Scientist: The target is a Bet v I/Major latex protein domain-containing protein from Malvoideae, possibly just one domain of it: MGVVTYNYDSTSPVAPARLFKAFVLEADKVWPIAAPHAIQSIEVEANPVPGSIVKINFVEGLPFQYMKHQIGGHDENKFSYSYSLIEGGPLGDKLEKINYENKFEAAVGGGSVCKSSMKFYTFGDYVITEDEIKALIKGSEGVYKAIEAYLLANPDACN

The starting minibinder is: GTPEEARLLRYLREQQIKAAHLFYEEDDGDAAKAVLRETLRVIAAVNPEFRGQARAALRADDEAEDGSEDALNTSVEQMMSVLALTIRSLEAKQ

Colleague: Every structure and outcome here comes from a computed prediction, and none from a laboratory measurement.

Scientist: The first candidate is E77L, in the binder's fourth helix. How does it fare?

Colleague: It is superior by the score and becomes the current lead. Glu77 rests against His37, in a target loop, and Leu77 does the same. With the partner unchanged, the likely explanation is that this spot suits a nonpolar side chain better than a carboxylate, which is costly to shield from water.

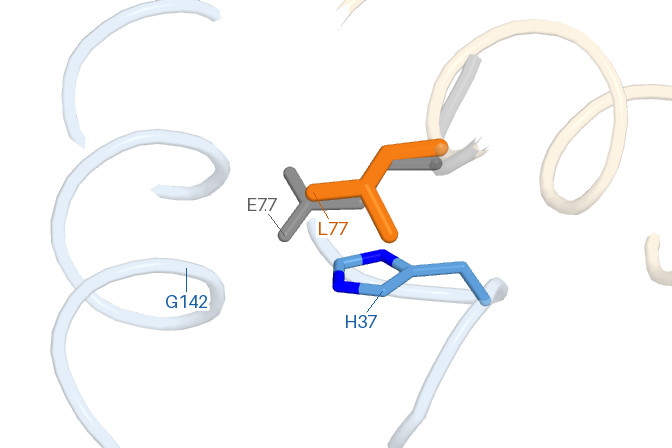
E77L beside target His37 and Gly142, with the old side chain in gray, the new one in orange and target residues in blue. These views use one predicted model apiece and draw its polar contacts as dashes; only those that persist from model to model count as bonds in the text.

Scientist: What about L77Y+M80S, both in that helix?

Colleague: The modelled interface improves, and both replacements carry forward. Tyr77 leaves His37 for a target helix, where it hydrogen-bonds to the backbone of Lys138 and lies against Gly142. Ser80 keeps the contact Met80 had with His37. Elsewhere, binder Phe23 gains side-chain contact and a backbone hydrogen bond with Lys138, and binder Asp27 forms a salt bridge to the same lysine. Engaging this helix plausibly helps, but the replacements arrive together, so neither can take the credit alone.

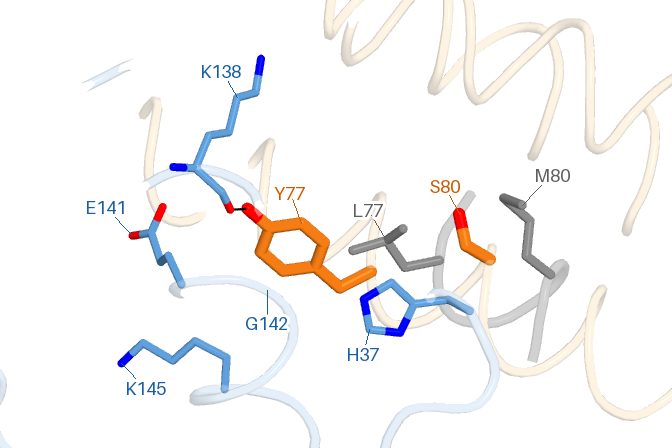
L77Y+M80S with target His37, Lys138, Glu141, Gly142 and Lys145.

Scientist: And Y77N?

Colleague: That candidate is predicted to bind far worse. Asn77 touches and hydrogen-bonds to target His37, but gives up the tyrosine's contacts with Lys138 and Gly142. Binder Phe23 also loses its hold on Lys138. A short polar side chain seems unable to span the gap to the target helix, and the new hydrogen bond does not make up for it.

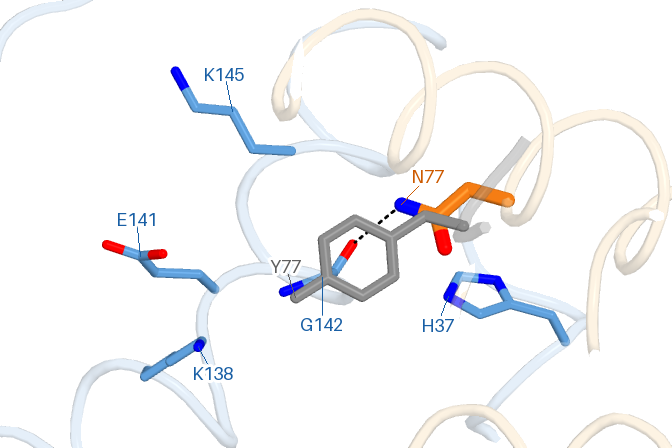
Y77N with target His37, Lys138, Glu141, Gly142 and Lys145.

Scientist: Further along the fourth helix, what does R88N do?

Colleague: The modelled interface deteriorates sharply. In the current lead, Arg88 lies against target Pro36 and hydrogen-bonds to the backbone of Pro32 and Ile39. With Asn88, the prediction cannot place the binder reliably, so there are no new contacts to read. Arginine is long and can donate hydrogen bonds to several backbone carbonyls at once, which asparagine is probably too short to match.

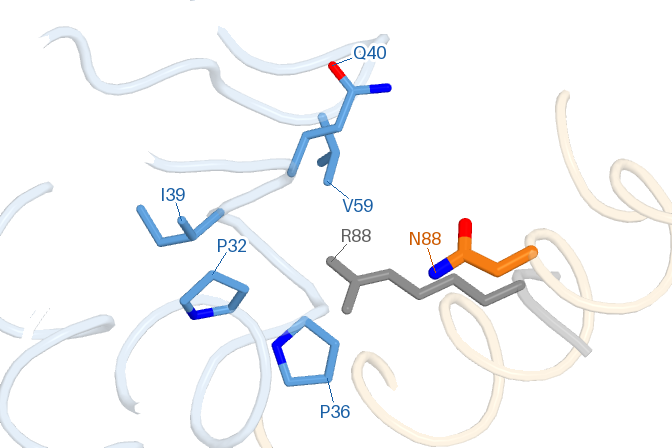
R88N with target Pro32, Pro36, Ile39, Gln40 and Val59.

Scientist: How does Y77W compare with the current lead?

Colleague: It is predicted to bind better and takes over as the lead. The tyrosine's hydrogen bond to target Lys138 goes, but Trp77 keeps Gly142 and adds His37, Glu141 and Lys145, touching both the loop and the helix. Glycine has no side chain, so it leaves room for a broad ring to settle on the helix. I infer that covering this surface matters more than that hydrogen bond.

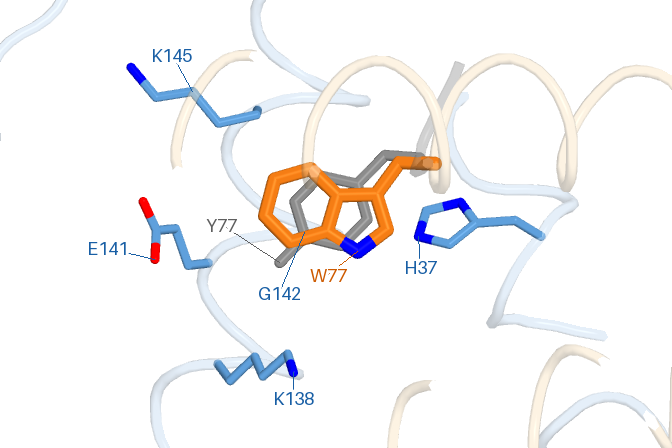
Y77W with target His37, Lys138, Glu141, Gly142 and Lys145.

Scientist: What happens with Y24M, in the binder's first helix?

Colleague: By the score, it is far inferior. Tyr24 sits against Leu62 and Pro63 in another target loop, whereas Met24 reaches only Pro63. Binder Phe23, next door, also loses its contacts with Lys138. Aromatic rings stack well on proline, and a slender, flexible methionine may neither cover this patch nor steady its neighbor.

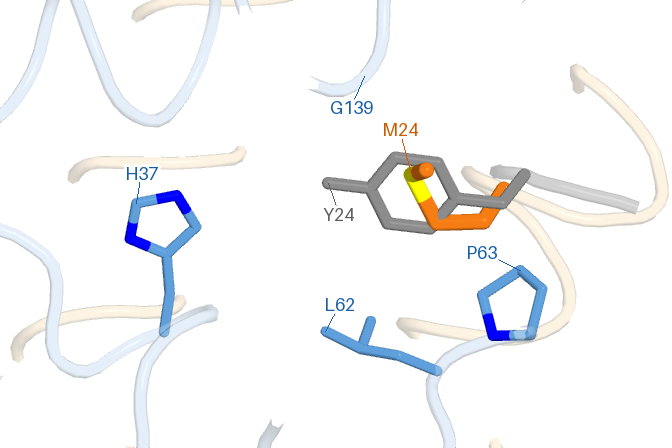
Y24M with target His37, Leu62, Pro63 and Gly139.

Scientist: And Q16A, in the same helix?

Colleague: The modelled interface deteriorates. Gln16 only grazes target Val59 and Glu60, and Ala16 has no lasting contact at all. The backbone hydrogen bond between binder Phe23 and target Lys138 disappears too. Even light contact from a longer side chain may help seat this helix.

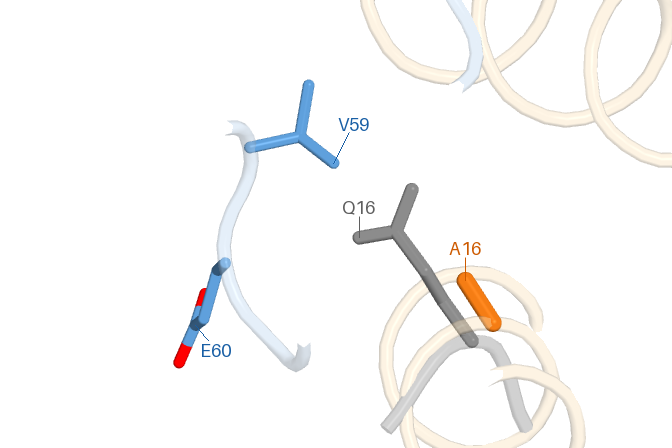
Q16A with target Val59 and Glu60.

Scientist: What does R88Q give?

Colleague: A candidate that is far inferior by the score. In the current lead, Arg88 rests on target Pro36 and hydrogen-bonds to the backbone of Pro32, Pro36 and Ile39. With Gln88, no dependable arrangement of the complex emerges. Glutamine is longer than asparagine yet does not rescue the site, suggesting that it needs arginine's full reach, its charged guanidinium group, or both.

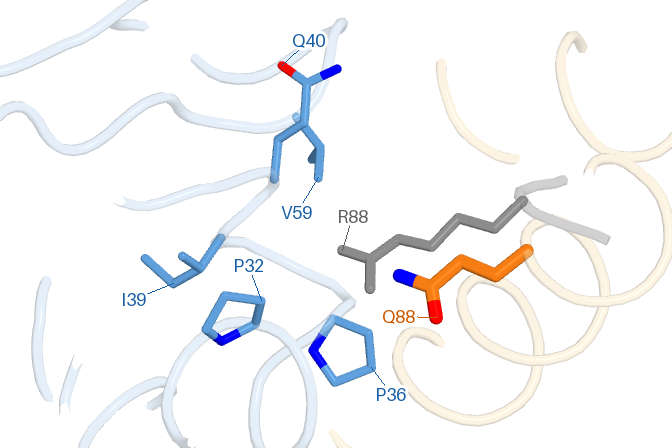
R88Q with target Pro32, Pro36, Ile39, Gln40 and Val59.

Scientist: How about A84Y, a helical turn away?

Colleague: It is predicted to bind much worse. Ala84 sits directly against target Pro36, and with Tyr84 the binder's placement becomes uncertain. My inference is crowding: where a methyl group already meets the target, a large ring probably has nowhere to go.

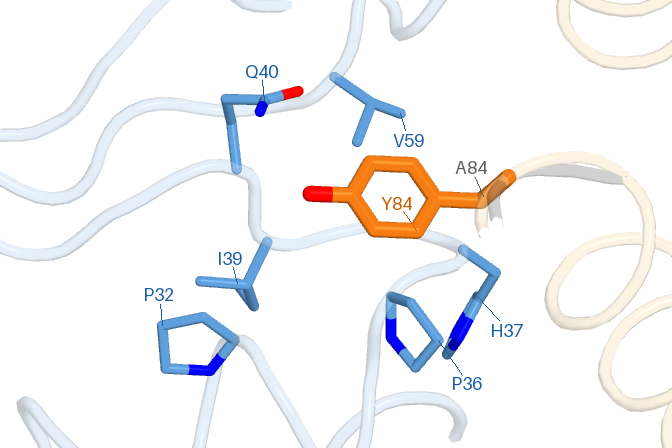
A84Y laid onto the earlier design's pose, with target Pro32, Pro36, His37, Ile39, Gln40 and Val59.

Scientist: What is the result for Q16R?

Colleague: The modelled interface improves, making this the current lead. Where glutamine merely brushed the target loop, Arg16 lies against Val59 and forms a salt bridge with Glu60. Its long stem suits the valine and its positive tip suits the glutamate. Binder Arg88 loses its hydrogen bond to the backbone of Pro36, but the gain apparently outweighs that. Taken with the alanine result, this suggests that position 16 rewards reach and a complementary charge.

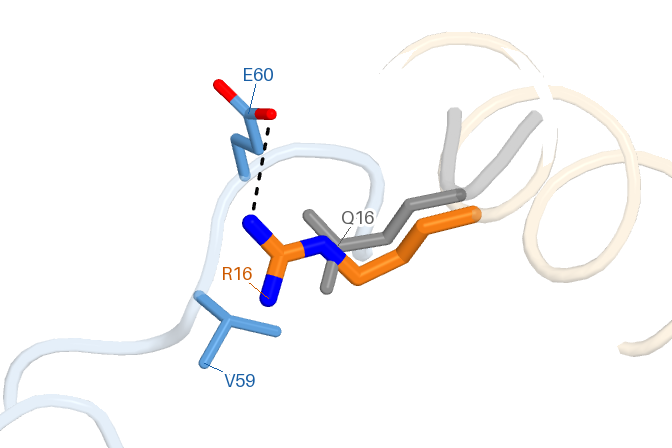
Q16R with target Val59 and Glu60.

Scientist: And F23L, also in the first helix?

Colleague: Predicted binding is far worse. Phe23 lies against target Lys138 and shares a backbone hydrogen bond with it, while Leu23 makes no persistent contact. The binder also loses the salt bridge from Asp27 to Lys138, Arg16's contact with Val59 and Ile17's with Gly61. Trp77 picks up target Ala146 and Ala149, which suggests that the binder shifts. The flat ring may support the lysine's long side chain in a way branched leucine cannot.

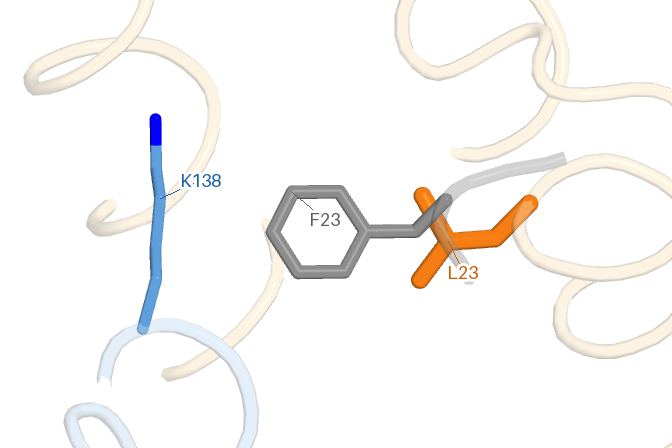
F23L with target Lys138.

Scientist: What does Q15E do in that helix?

Colleague: The score is essentially unchanged, and the current lead stays. Neither Gln15 nor Glu15 keeps up any contact with the target, which probably explains why the added charge makes so little difference.

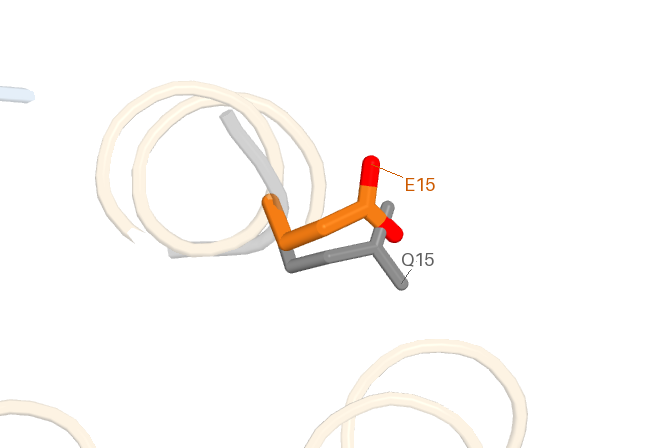
Q15E, with no target residue close enough to be drawn.

Scientist: How does R13Y+A20P fare, with both in the first helix?

Colleague: The modelled interface deteriorates severely. In the current lead, Arg13 forms a salt bridge with target Glu60, and Ala20 nestles against Gly61. The candidate has no trustworthy docked position. Tyrosine removes the positive charge, while proline lacks the backbone hydrogen a helix needs and may kink it. Either could be responsible, and this pairing cannot separate them.

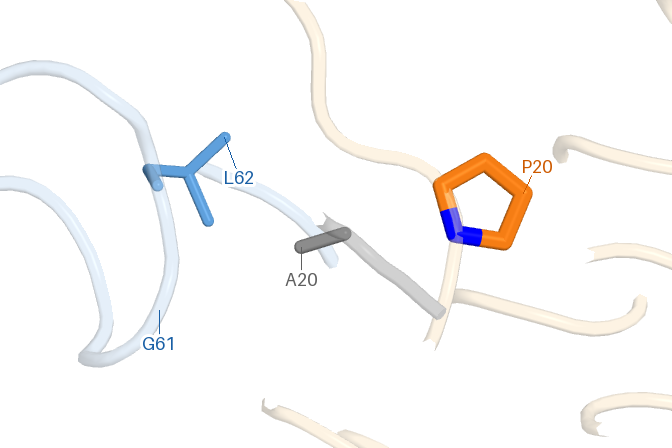
A20P laid onto the earlier design's pose, with target Gly61 and Leu62.

Scientist: What about E25T, near the end of that helix?

Colleague: It is about level by the score and is not carried forward. Glu25 only skims target Pro63, and Thr25 makes no regular contact. That glancing touch seems to contribute little, unlike the closer fit of binder Tyr24 on the same proline.

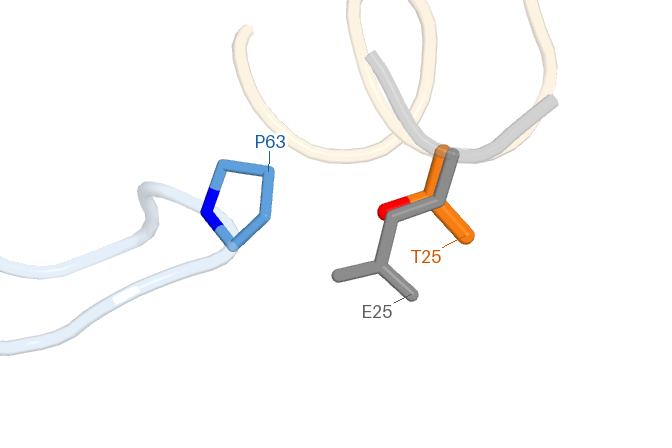
E25T with target Pro63.

Scientist: Back in the fourth helix, what does W77E do?

Colleague: It is far inferior by the score. Restoring the original glutamate keeps only target His37, giving up Glu141, Gly142 and Lys145. The first helix suffers too: Arg16 leaves target Val59, Ile17 leaves Gly61, and Phe23 loses its backbone hydrogen bond to Lys138. The tryptophan's broad surface appears to steady the wider interface, and a negative charge near target Glu141 may be an added penalty.

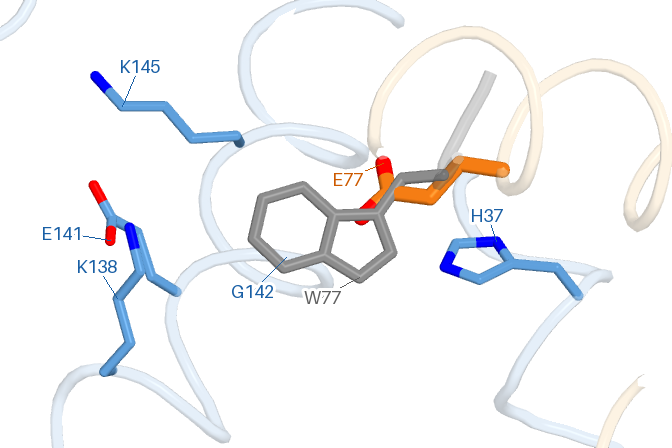
W77E with target His37, Lys138, Glu141, Gly142 and Lys145.

Scientist: And D27E, in the loop after the first helix?

Colleague: That one is predicted to bind worse. Asp27 forms a salt bridge with target Lys138, but Glu27 does not stay in touch with the target. Binder Glu69 pairs with the lysine instead, while Phe23 loses its contacts there and Ile17 loses target Gly61. Since the charge is the same, geometry is the likely cause: aspartate's shorter side chain may hold the lysine where Phe23 can meet it.

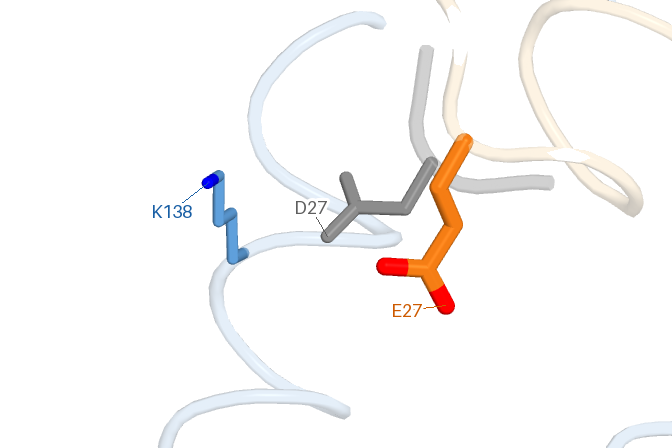
D27E with target Lys138.

Scientist: Which design comes out best overall?

Colleague: The one carrying Q16R+E77W+M80S relative to the start. It is far superior to the starting design by the score, and its interface is predicted with confidence. Its sequence is: GTPEEARLLRYLREQRIKAAHLFYEEDDGDAAKAVLRETLRVIAAVNPEFRGQARAALRADDEAEDGSEDALNTSVWQMSSVLALTIRSLEAKQ

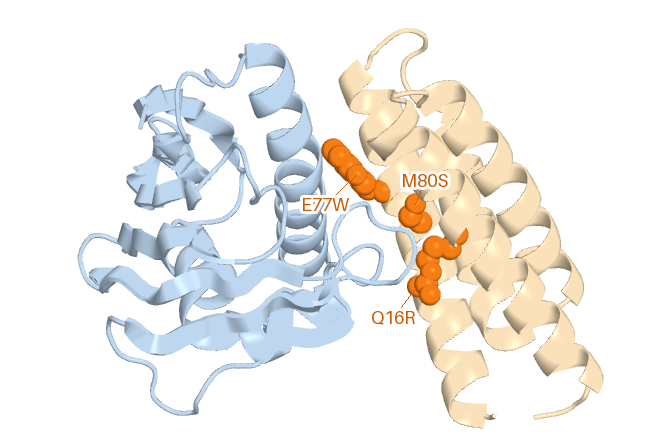
The whole final complex, with the target in pale blue, the binder in pale orange and the side chains that differ from the start as orange spheres.

Scientist: So what does this target want from a binder?

Colleague: On the binder's fourth helix, the predictions favor a large aromatic at 77, with tryptophan the best tried, spanning target His37 and the helix around Gly142. They favor arginine at 88 to reach the backbone of Pro32 and Ile39, and a small residue at 84 against Pro36. Binder Ser81 and Leu85 also touch that proline and Ser80 touches His37, though their individual contributions are untested.

On the first helix, they favor arginine at 16 against target Val59 and Glu60, and aromatic rings at 23 and 24, for Lys138 and for Leu62 and Pro63 respectively. A short aspartate at 27 completes the hold on Lys138. Binder Arg13, Ile17 and Ala20 line the loop at Glu60 and Gly61, while positions 15 and 25 tolerate the replacements tried.

The predictions argue against short polar or acidic residues at 77, amides at 88, bulk at 84, alanine at 16, nonaromatic residues at 23 or 24 and a longer acid at 27. They also disfavor removing the charge at 13 together with placing a proline at 20.